The target, a histidine kinase from Cyanobacteriota (possibly a single domain of it): MSTTVDNFTKKLHDNLEAVEDRVKSLRDSLQSVPKKTQEEIQSKLDEAKATLNSKKHEFDEYRAKLKTQFEEKESELKSDVEEWKSSRKVKKLEHRAEKAEDYATTAIALSIATIEEAEEATLTAIAARLDAETASKT

The starting design, a 75-residue minibinder: MDEYAEEFIFYADLIEDMADDLIEIIAELRKRRKNIKGDEDIDRAIDILDELLDVLKRFKEVVDAYAEARKKADQ

Modelled complex:
């Protein structure tokens, strides 16, 4: 139990740092757009598309799972108030902890997927505008 | 423990909402077809990314607090 929780917590923290790095990289990319070539922007877009495509099914499943888990979590909280007094309190708390960890894992995975979608959409928009600017000068 | 799950959901929803706002600004960028240098929609996208960095920092703090609470529960 403790080792499993430590692994999930470490993974959650590491994933959030990875997302933070991606967001910072995207912000820096947007700030440098006037200085970047069309080839540099296209290269970053190709990477973002590949990442997004590889996670598309995973993302869709996480969104569906998170929605279901949120509804169950809210209902479970309301129904559990009186059982903390019973001899099964420890088992109930362990079950709630396992659900909370699974919920947190799913929520963070959805957050990562959402940031990857935003990155792809941002780079797509920038590439399209650079193409349009090039076309208007021709 | 359950309050941590609720905080995780809250921050994940907030991150998703902010990413959706970013996508919406980018759709406006494509629609207007203005010169990209000095474009105010890019500046607004940068502002959203700065807010998102702050949200991610707070989310990491919640994860760290959860890890400490789990350690104490295991003792």
């Amino acid at each position: 139990m403790s080792t499993t929780v430590d692994n999930f917590t470490k993974k959650l923290h590491d994933n959030l740092e990875a997302v933070e790095d991606r967001v910072k990289s995207l912000r820096d990319s947007l700030q440098s757009v006037p200085k970047k070539t069309q080839e540099e922007i296209q290269s970053k877009l190709d990477e973002a598309k590949a990442t997004l495509n590889s996670k598309k099914h995973e993302f869709d499943e996480y969104r569906a799972k998170l929605k279901t888990q949120f509804e169950e979590k809210e209902s479970e909280l309301k129904s559990d108030v009186e059982e903390w007094k019973s001899s099964r309190k420890v088992k109930k708390l362990e079950h709630r902890a396992e659900k909370a960890e699974d919920y947190a894992t799913t929520a963070i995975a959805l957050s990562i997927a959402t940031i990857e979608e935003a990155e792809e959409a941002t780079l797509t928009a920038i590439a399209a505008r650079l193409d349009a600017e090039t076309a208007s000068k021709t | 423990m359950d309050e941590y799950a609720e905080e995780f959901i809250f921050y994940a929803d907030l991150i998703e909402d902010m990413a959706d706002d970013l996508i919406e600004i980018i759709a406006e960028l494509r629609k207007r077809r203005k010169n990209i240098k000095g474009d105010e929609d890019i500046d607004r996208a940068i502002d959203i990314l700065d807010e998102l960095l702050d949200v991610l920092k707070r989310f990491k703090e919640v994860v760290d607090a959860y890890a400490e609470a789990r350690k104490k529960a295991d003792q």

The site is a long helical surface whose nonpolar residues, including target L16, V23, I108 and A118, are bordered by charged ones such as E20 and R27. The binder lays two helices, joined by a loop, along it. All structures and binding outcomes here come from computation, not from experiment. Each step mutates the running best binder, and its mutations carry forward only if it improves on that design.

Step 1. Do I to F at position 9, R to M at position 30 and I to L at position 42 hurt binding?

Result: No, they are predicted to help, and all three are kept. On helix 1, binder F9 retains target Y103 and adds K73 and A100, while M30 rests on target A125 as the arginine does. On helix 2, L42 turns a glancing contact with target L30 into real packing. Fuller nonpolar contact may explain the gain, though no mutation is tested alone.

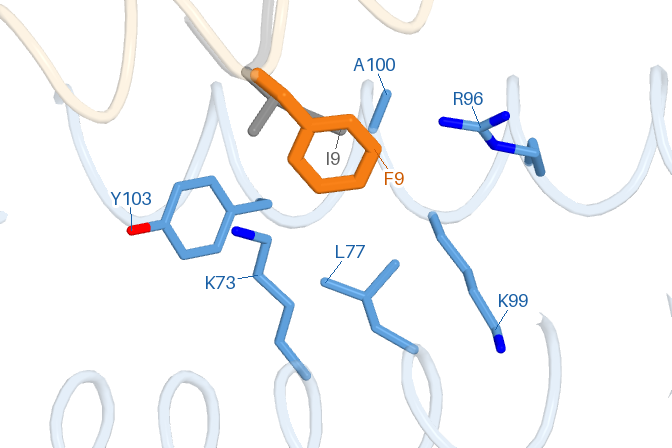
I to F at position 9 near target K73, A100 and Y103, with the old binder overlaid on the new pose, the old side chain gray, the new orange and target residues blue. Here and below, any dashes link polar atoms that lie close in one sampled model; only those that persist from model to model count as bonds in the text.

Step 2. What is expected of I to S at position 36, L to R at position 49 and F to L at position 59?

Result: Binding is likely to be greatly impaired. In the running best, loop residue I36 meets target I126, L49 meets target V23, L26 and R27, and F59 meets target L16 and I108. The variant cannot be placed reliably, perhaps because three nonpolar contacts change at once.

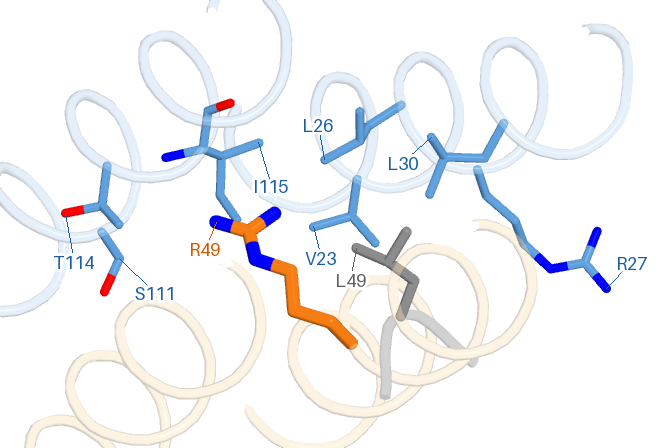
L to R at position 49, overlaid on the earlier pose, near target V23, L26 and R27.

Step 3. What follows from A to G at position 19, L to V at position 42 and L to R at position 56?

Result: Decline, predicted to be large. The original residues lie against target T114, L30 and the V19/E20 pair, respectively, and no dependable pose emerges without them. Glycine may loosen helix 1, valine has less reach, and arginine brings charge beside the target's nonpolar V19.

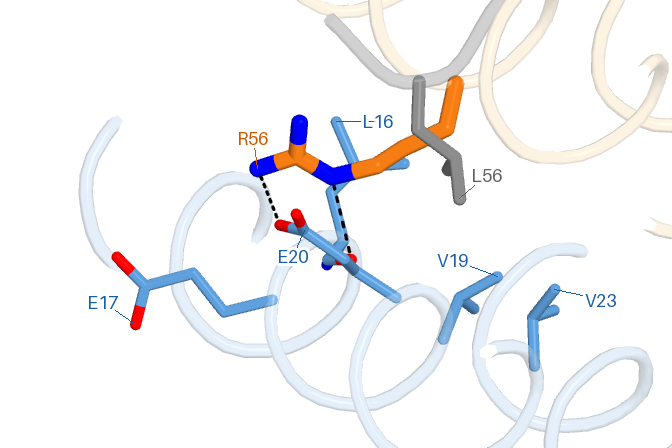
L to R at position 56 near target L16, V19 and E20.

Step 4. Would L to Q at position 42, D to T at position 50 and K to R at position 60 weaken binding?

Result: Yes, predicted binding suffers badly, and the new contacts are uncertain. Glutamine puts a polar group where leucine covers target L30, and threonine cannot keep the salt bridge to target R27. Arginine preserves the charge that pairs with target E20, so it seems the mildest change.

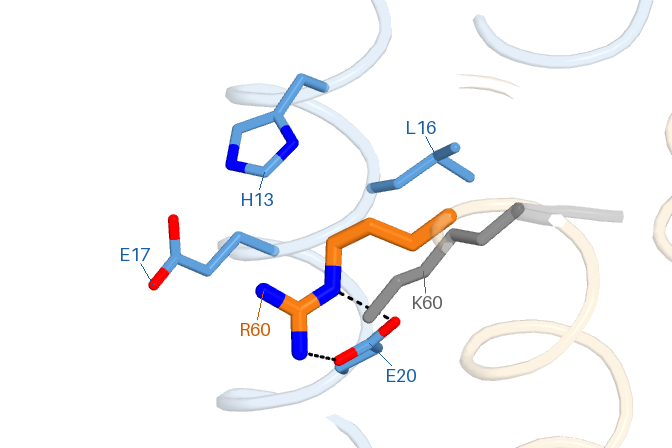
K to R at position 60 near target H13, L16 and E20.

Step 5. How should R to D at position 33 and A to Q at position 67 compare with the running best?

Result: Binding is likely comparable, so neither is kept. Binder D33 gives up only a faint touch on target R129, and Q67 sits on target T9 as alanine does. A new hydrogen bond from binder N35 to target E133 brings no evident advantage.

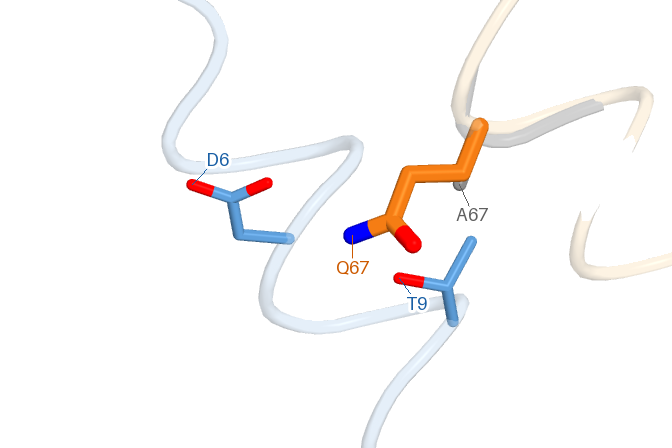
A to Q at position 67 near target D6 and T9.

Step 6. Which word describes the effect of L to G at position 52 and F to L at position 59?

Result: Decline, according to the prediction. Binder L52 covers target V23, and F59 spans target L16 and I108. The variant has no trustworthy pose, but both mutations remove nonpolar bulk, and glycine may also destabilize helix 2.

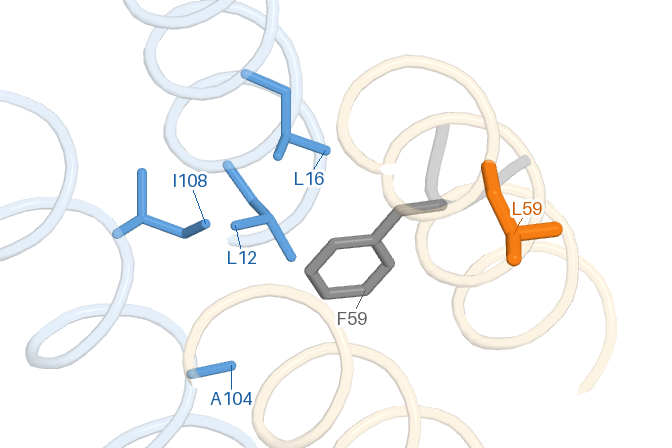
F to L at position 59, overlaid on the earlier pose, near target L16 and I108.

Step 7. Is binding harmed by L to K at position 22, L to N at position 42 and A to L at position 67?

Result: Yes, modelled binding falls sharply, leaving no reliable placement. The leucines facing target A118 and L30 become charged and polar, respectively, while the alanine on target T9 grows. Every variant that replaces binder L42 fares much worse, which suggests it matters, although other mutations always come along.

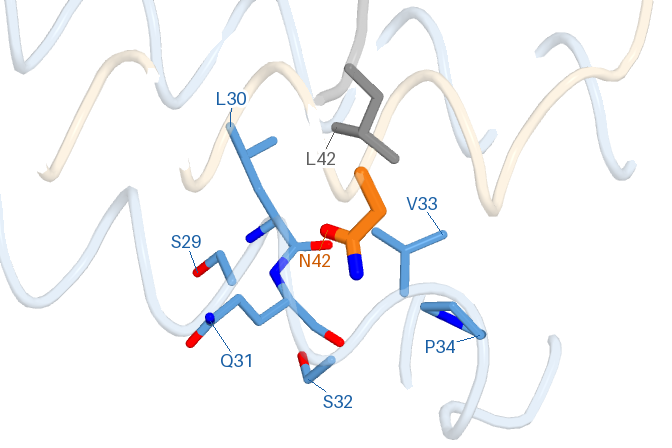
L to N at position 42, overlaid on the earlier pose, near target L30 and V33.

Step 8. What is the outlook for F to Y at position 8, L to I at position 53 and D to Q at position 74?

Result: Binding is likely much improved, and all three carry forward. The binder shifts on the target. Its position 8 leaves target F8 and L12 for A97, possibly because tyrosine's hydroxyl suits that nonpolar patch less well. Binder I53 keeps target V23 and K24 and trades E20 for R27, while position 74 stays marginal, grazing target V5 instead of M1 and S2.

Binder F9 also moves from target K73 and Y103 to L93 and E94, and binder A12 gains target A97. The benefit may come from this new seating as a whole.

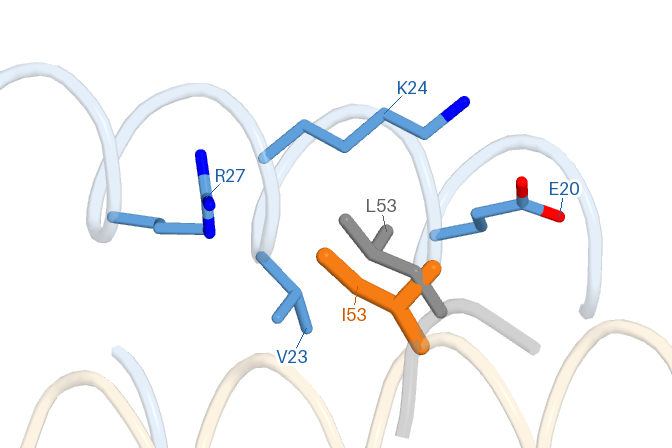
L to I at position 53 near target E20, V23, K24 and R27.

Step 9. In brief, what comes of R to S at position 33 and K to G at position 37?

Result: Improvement is predicted, and both are kept. In the shifted pose, binder R33 lies on target A118 and A121; serine keeps the former and hydrogen bonds to target T122. Position 37 skims target R129 either way, and binder L42 gains target I126. The hydrogen bond, a more flexible loop or less positive charge near target R129 could each contribute.

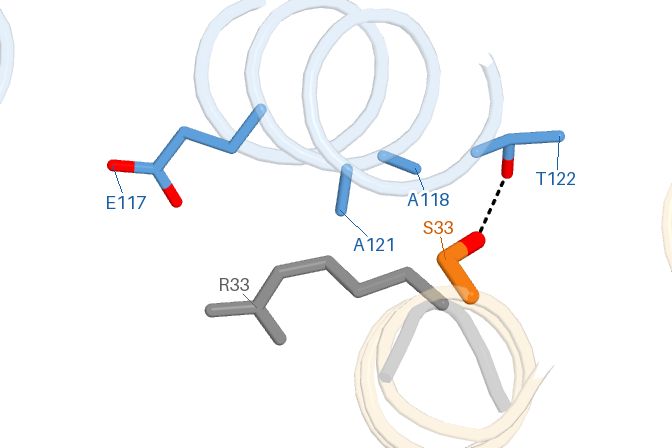
R to S at position 33 near target A118, A121 and T122.

Step 10. Do A to W at position 19, I to W at position 36 and I to W at position 53 hurt binding?

Result: Yes, a severe loss is predicted. Binder A19 fits against target Y103 and A104, I36 against target T122 and A125, and I53 against target V23, K24 and R27. No convincing pose is found, plausibly because three tryptophans are too bulky for closely packed helices.

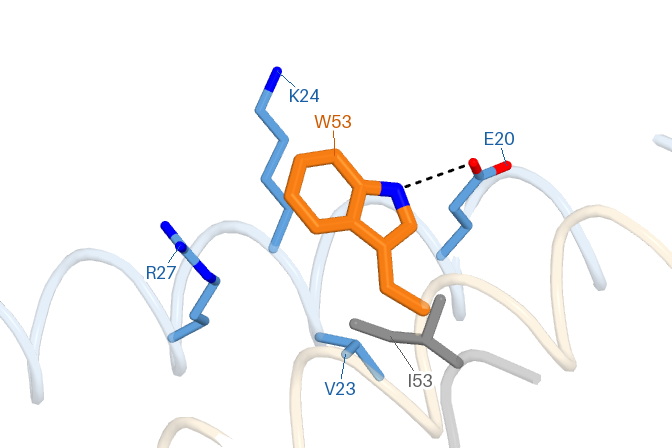
I to W at position 53 near target V23, K24 and R27.

Step 11. What is expected of D to Q at position 2, E to D at position 6 and L to D at position 49?

Result: Binding likely matches the running best, which stays. The salt bridge to target R88 passes from binder position 2 to position 6, a possible compensation, while binder E16 loses its bridge to target R96. Binder D49 still touches target V23, L26 and R27. The contacts do not settle why a charge is tolerated here, though the nearby arginine may help.

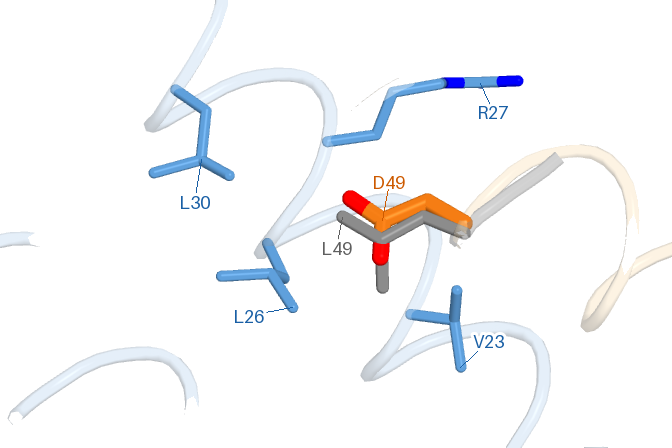
L to D at position 49 near target V23, L26 and R27.

Step 12. What follows from F to H at position 9 and S to V at position 33?

Result: Decline in predicted binding. Binder F9 covers target V90, L93 and E94, whereas the smaller, more polar histidine meets L93 and R96. Valine touches target A118 and A121 but has no hydroxyl for T122. Binder L52 and F59 also lose target I115 and A104, respectively, so the cost may be spread across both helices.

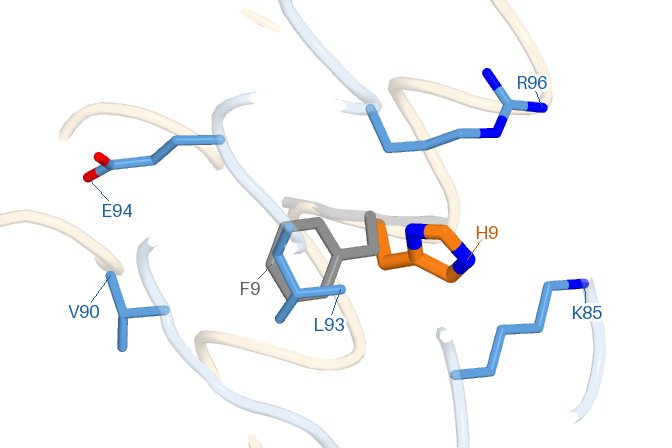
F to H at position 9 near target V90, L93, E94 and R96.

Step 13. Would A to V at position 19, I to V at position 26 and L to I at position 52 weaken binding?

Result: Yes, binding is expected to suffer. Binder V19 adds target A107, but V26 loses target L110, I52 loses target I115, and E16 loses its salt bridge to target K73. All three positions remain nonpolar, which suggests that reach and branching matter too.

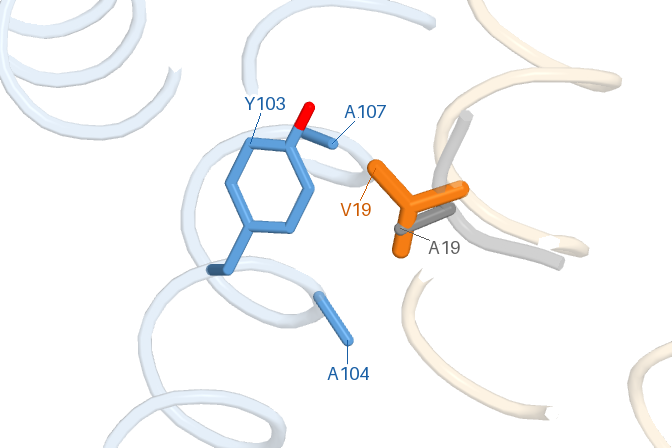
A to V at position 19 near target Y103, A104 and A107.

Step 14. How should D to V at position 20, G to D at position 38 and R to Y at position 70 compare with the running best?

Result: Binding is likely impaired. Valine forfeits binder D20's salt bridge to target K73 and hydrogen bond to target Y103. Binder Y70 keeps target V5 and hydrogen bonds to the backbone of target S2, but gives up the bridge to target E101. Position 38 only brushes target R129 in either form. Lost charge pairs, including binder D13 with target K85, are a plausible cause.

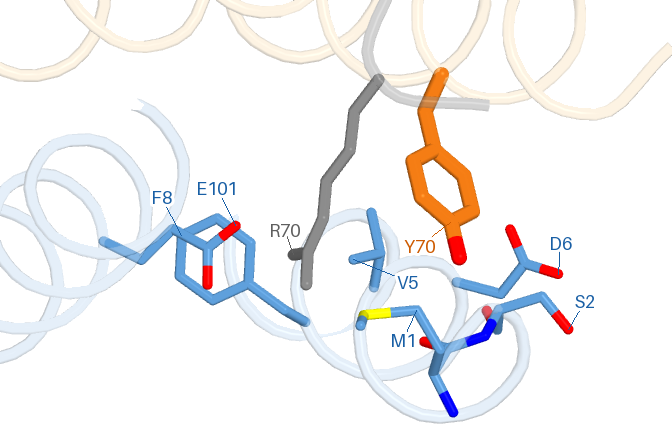
R to Y at position 70 near target S2, V5 and E101.

Step 15. In brief, what is the effect of D to S at position 2 and D to S at position 50?

Result: None of note is predicted, and neither is kept. Salt bridges to target R88 and R27 disappear, though binder S50 holds the latter through a hydrogen bond. These two charge pairs appear dispensable.

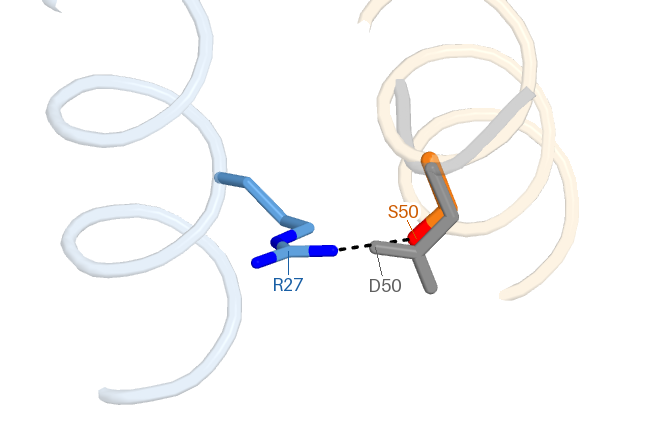
D to S at position 50 beside target R27.

Step 16. Is binding harmed by A to M at position 19, I to Y at position 46 and F to K at position 59?

Result: No, the prediction is essentially neutral, and the running best stands. Flexible binder M19 adds target A107 and I108. Binder Y46 trades target L30 for R27 and hydrogen bonds to target Q31. Binder K59 only grazes target L16, where phenylalanine packs against L16, A104 and I108. Gains and losses may cancel.

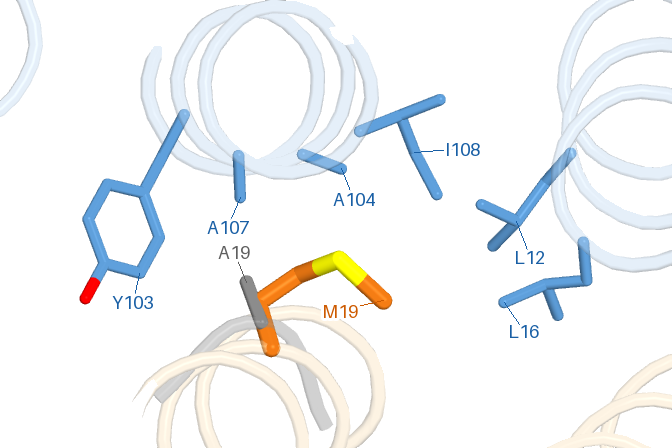
A to M at position 19 near target Y103, A104, A107 and I108.

Step 17. What is the outlook for E to Y at position 6, L to V at position 56 and Y to Q at position 66?

Result: Binding is likely weaker. Neither residue at position 6 makes lasting contact, and binder V56 trades target V19 for L16. Glutamine loses binder Y66's packing on target T9 and E101 and its hydrogen bond to the latter, perhaps the main cost.

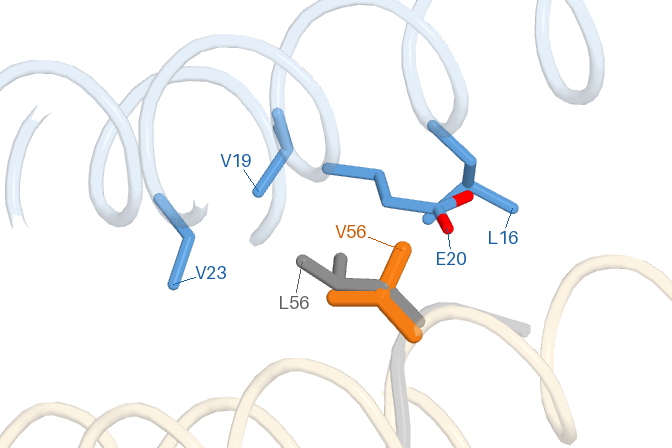
L to V at position 56 near target L16, V19 and E20.

The best design overall combines steps 1, 8 and 9 and is predicted to bind far better than the start, with a confidently modelled interface: MDEYAEEYFFYADLIEDMADDLIEIIAELMKRSKNIGGDEDLDRAIDILDELIDVLKRFKEVVDAYAEARKKAQQ

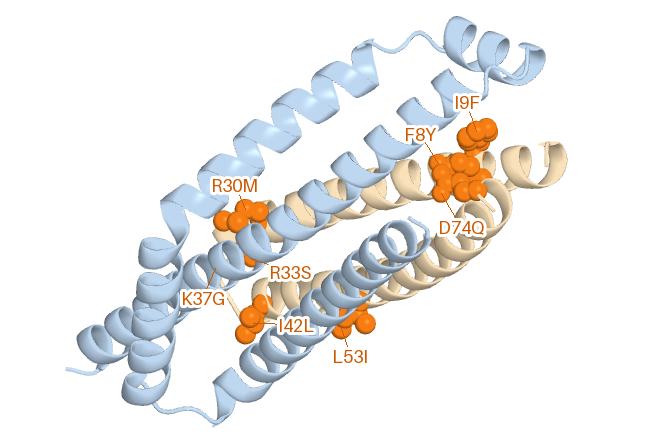
The final complex, with the target pale blue, the binder pale orange and side chains that differ from the start as orange spheres.

For this target, the predictions favor two helices with a well-fitted nonpolar face. On binder helix 1, that means aromatic Y8 and F9 near target A97 and L93, followed by A19, L22, I23, I26 and M30 along the target helix from Y103 to A118. On helix 2, it means L42 against target L30, with L52, I53, L56 and F59 covering the target stretch from L16 to R27. Because mutations come in groups, each position's role remains an inference.

Around that face, the predictions favor specific polar partners: binder D20 for target K73 and Y103, a small hydroxyl at position 33 for target T122, and binder Y66 and R70 for target E101. Binder positions 2, 50 and 67 look more forgiving, and even D49, or K59 alongside M19 and Y46, is tolerated in the combinations tried. The predictions argue against glycine within the helices, smaller or polar residues at position 42, several tryptophans at once in tight contacts, and trimming the side chains that reach target V90, L110 and I115.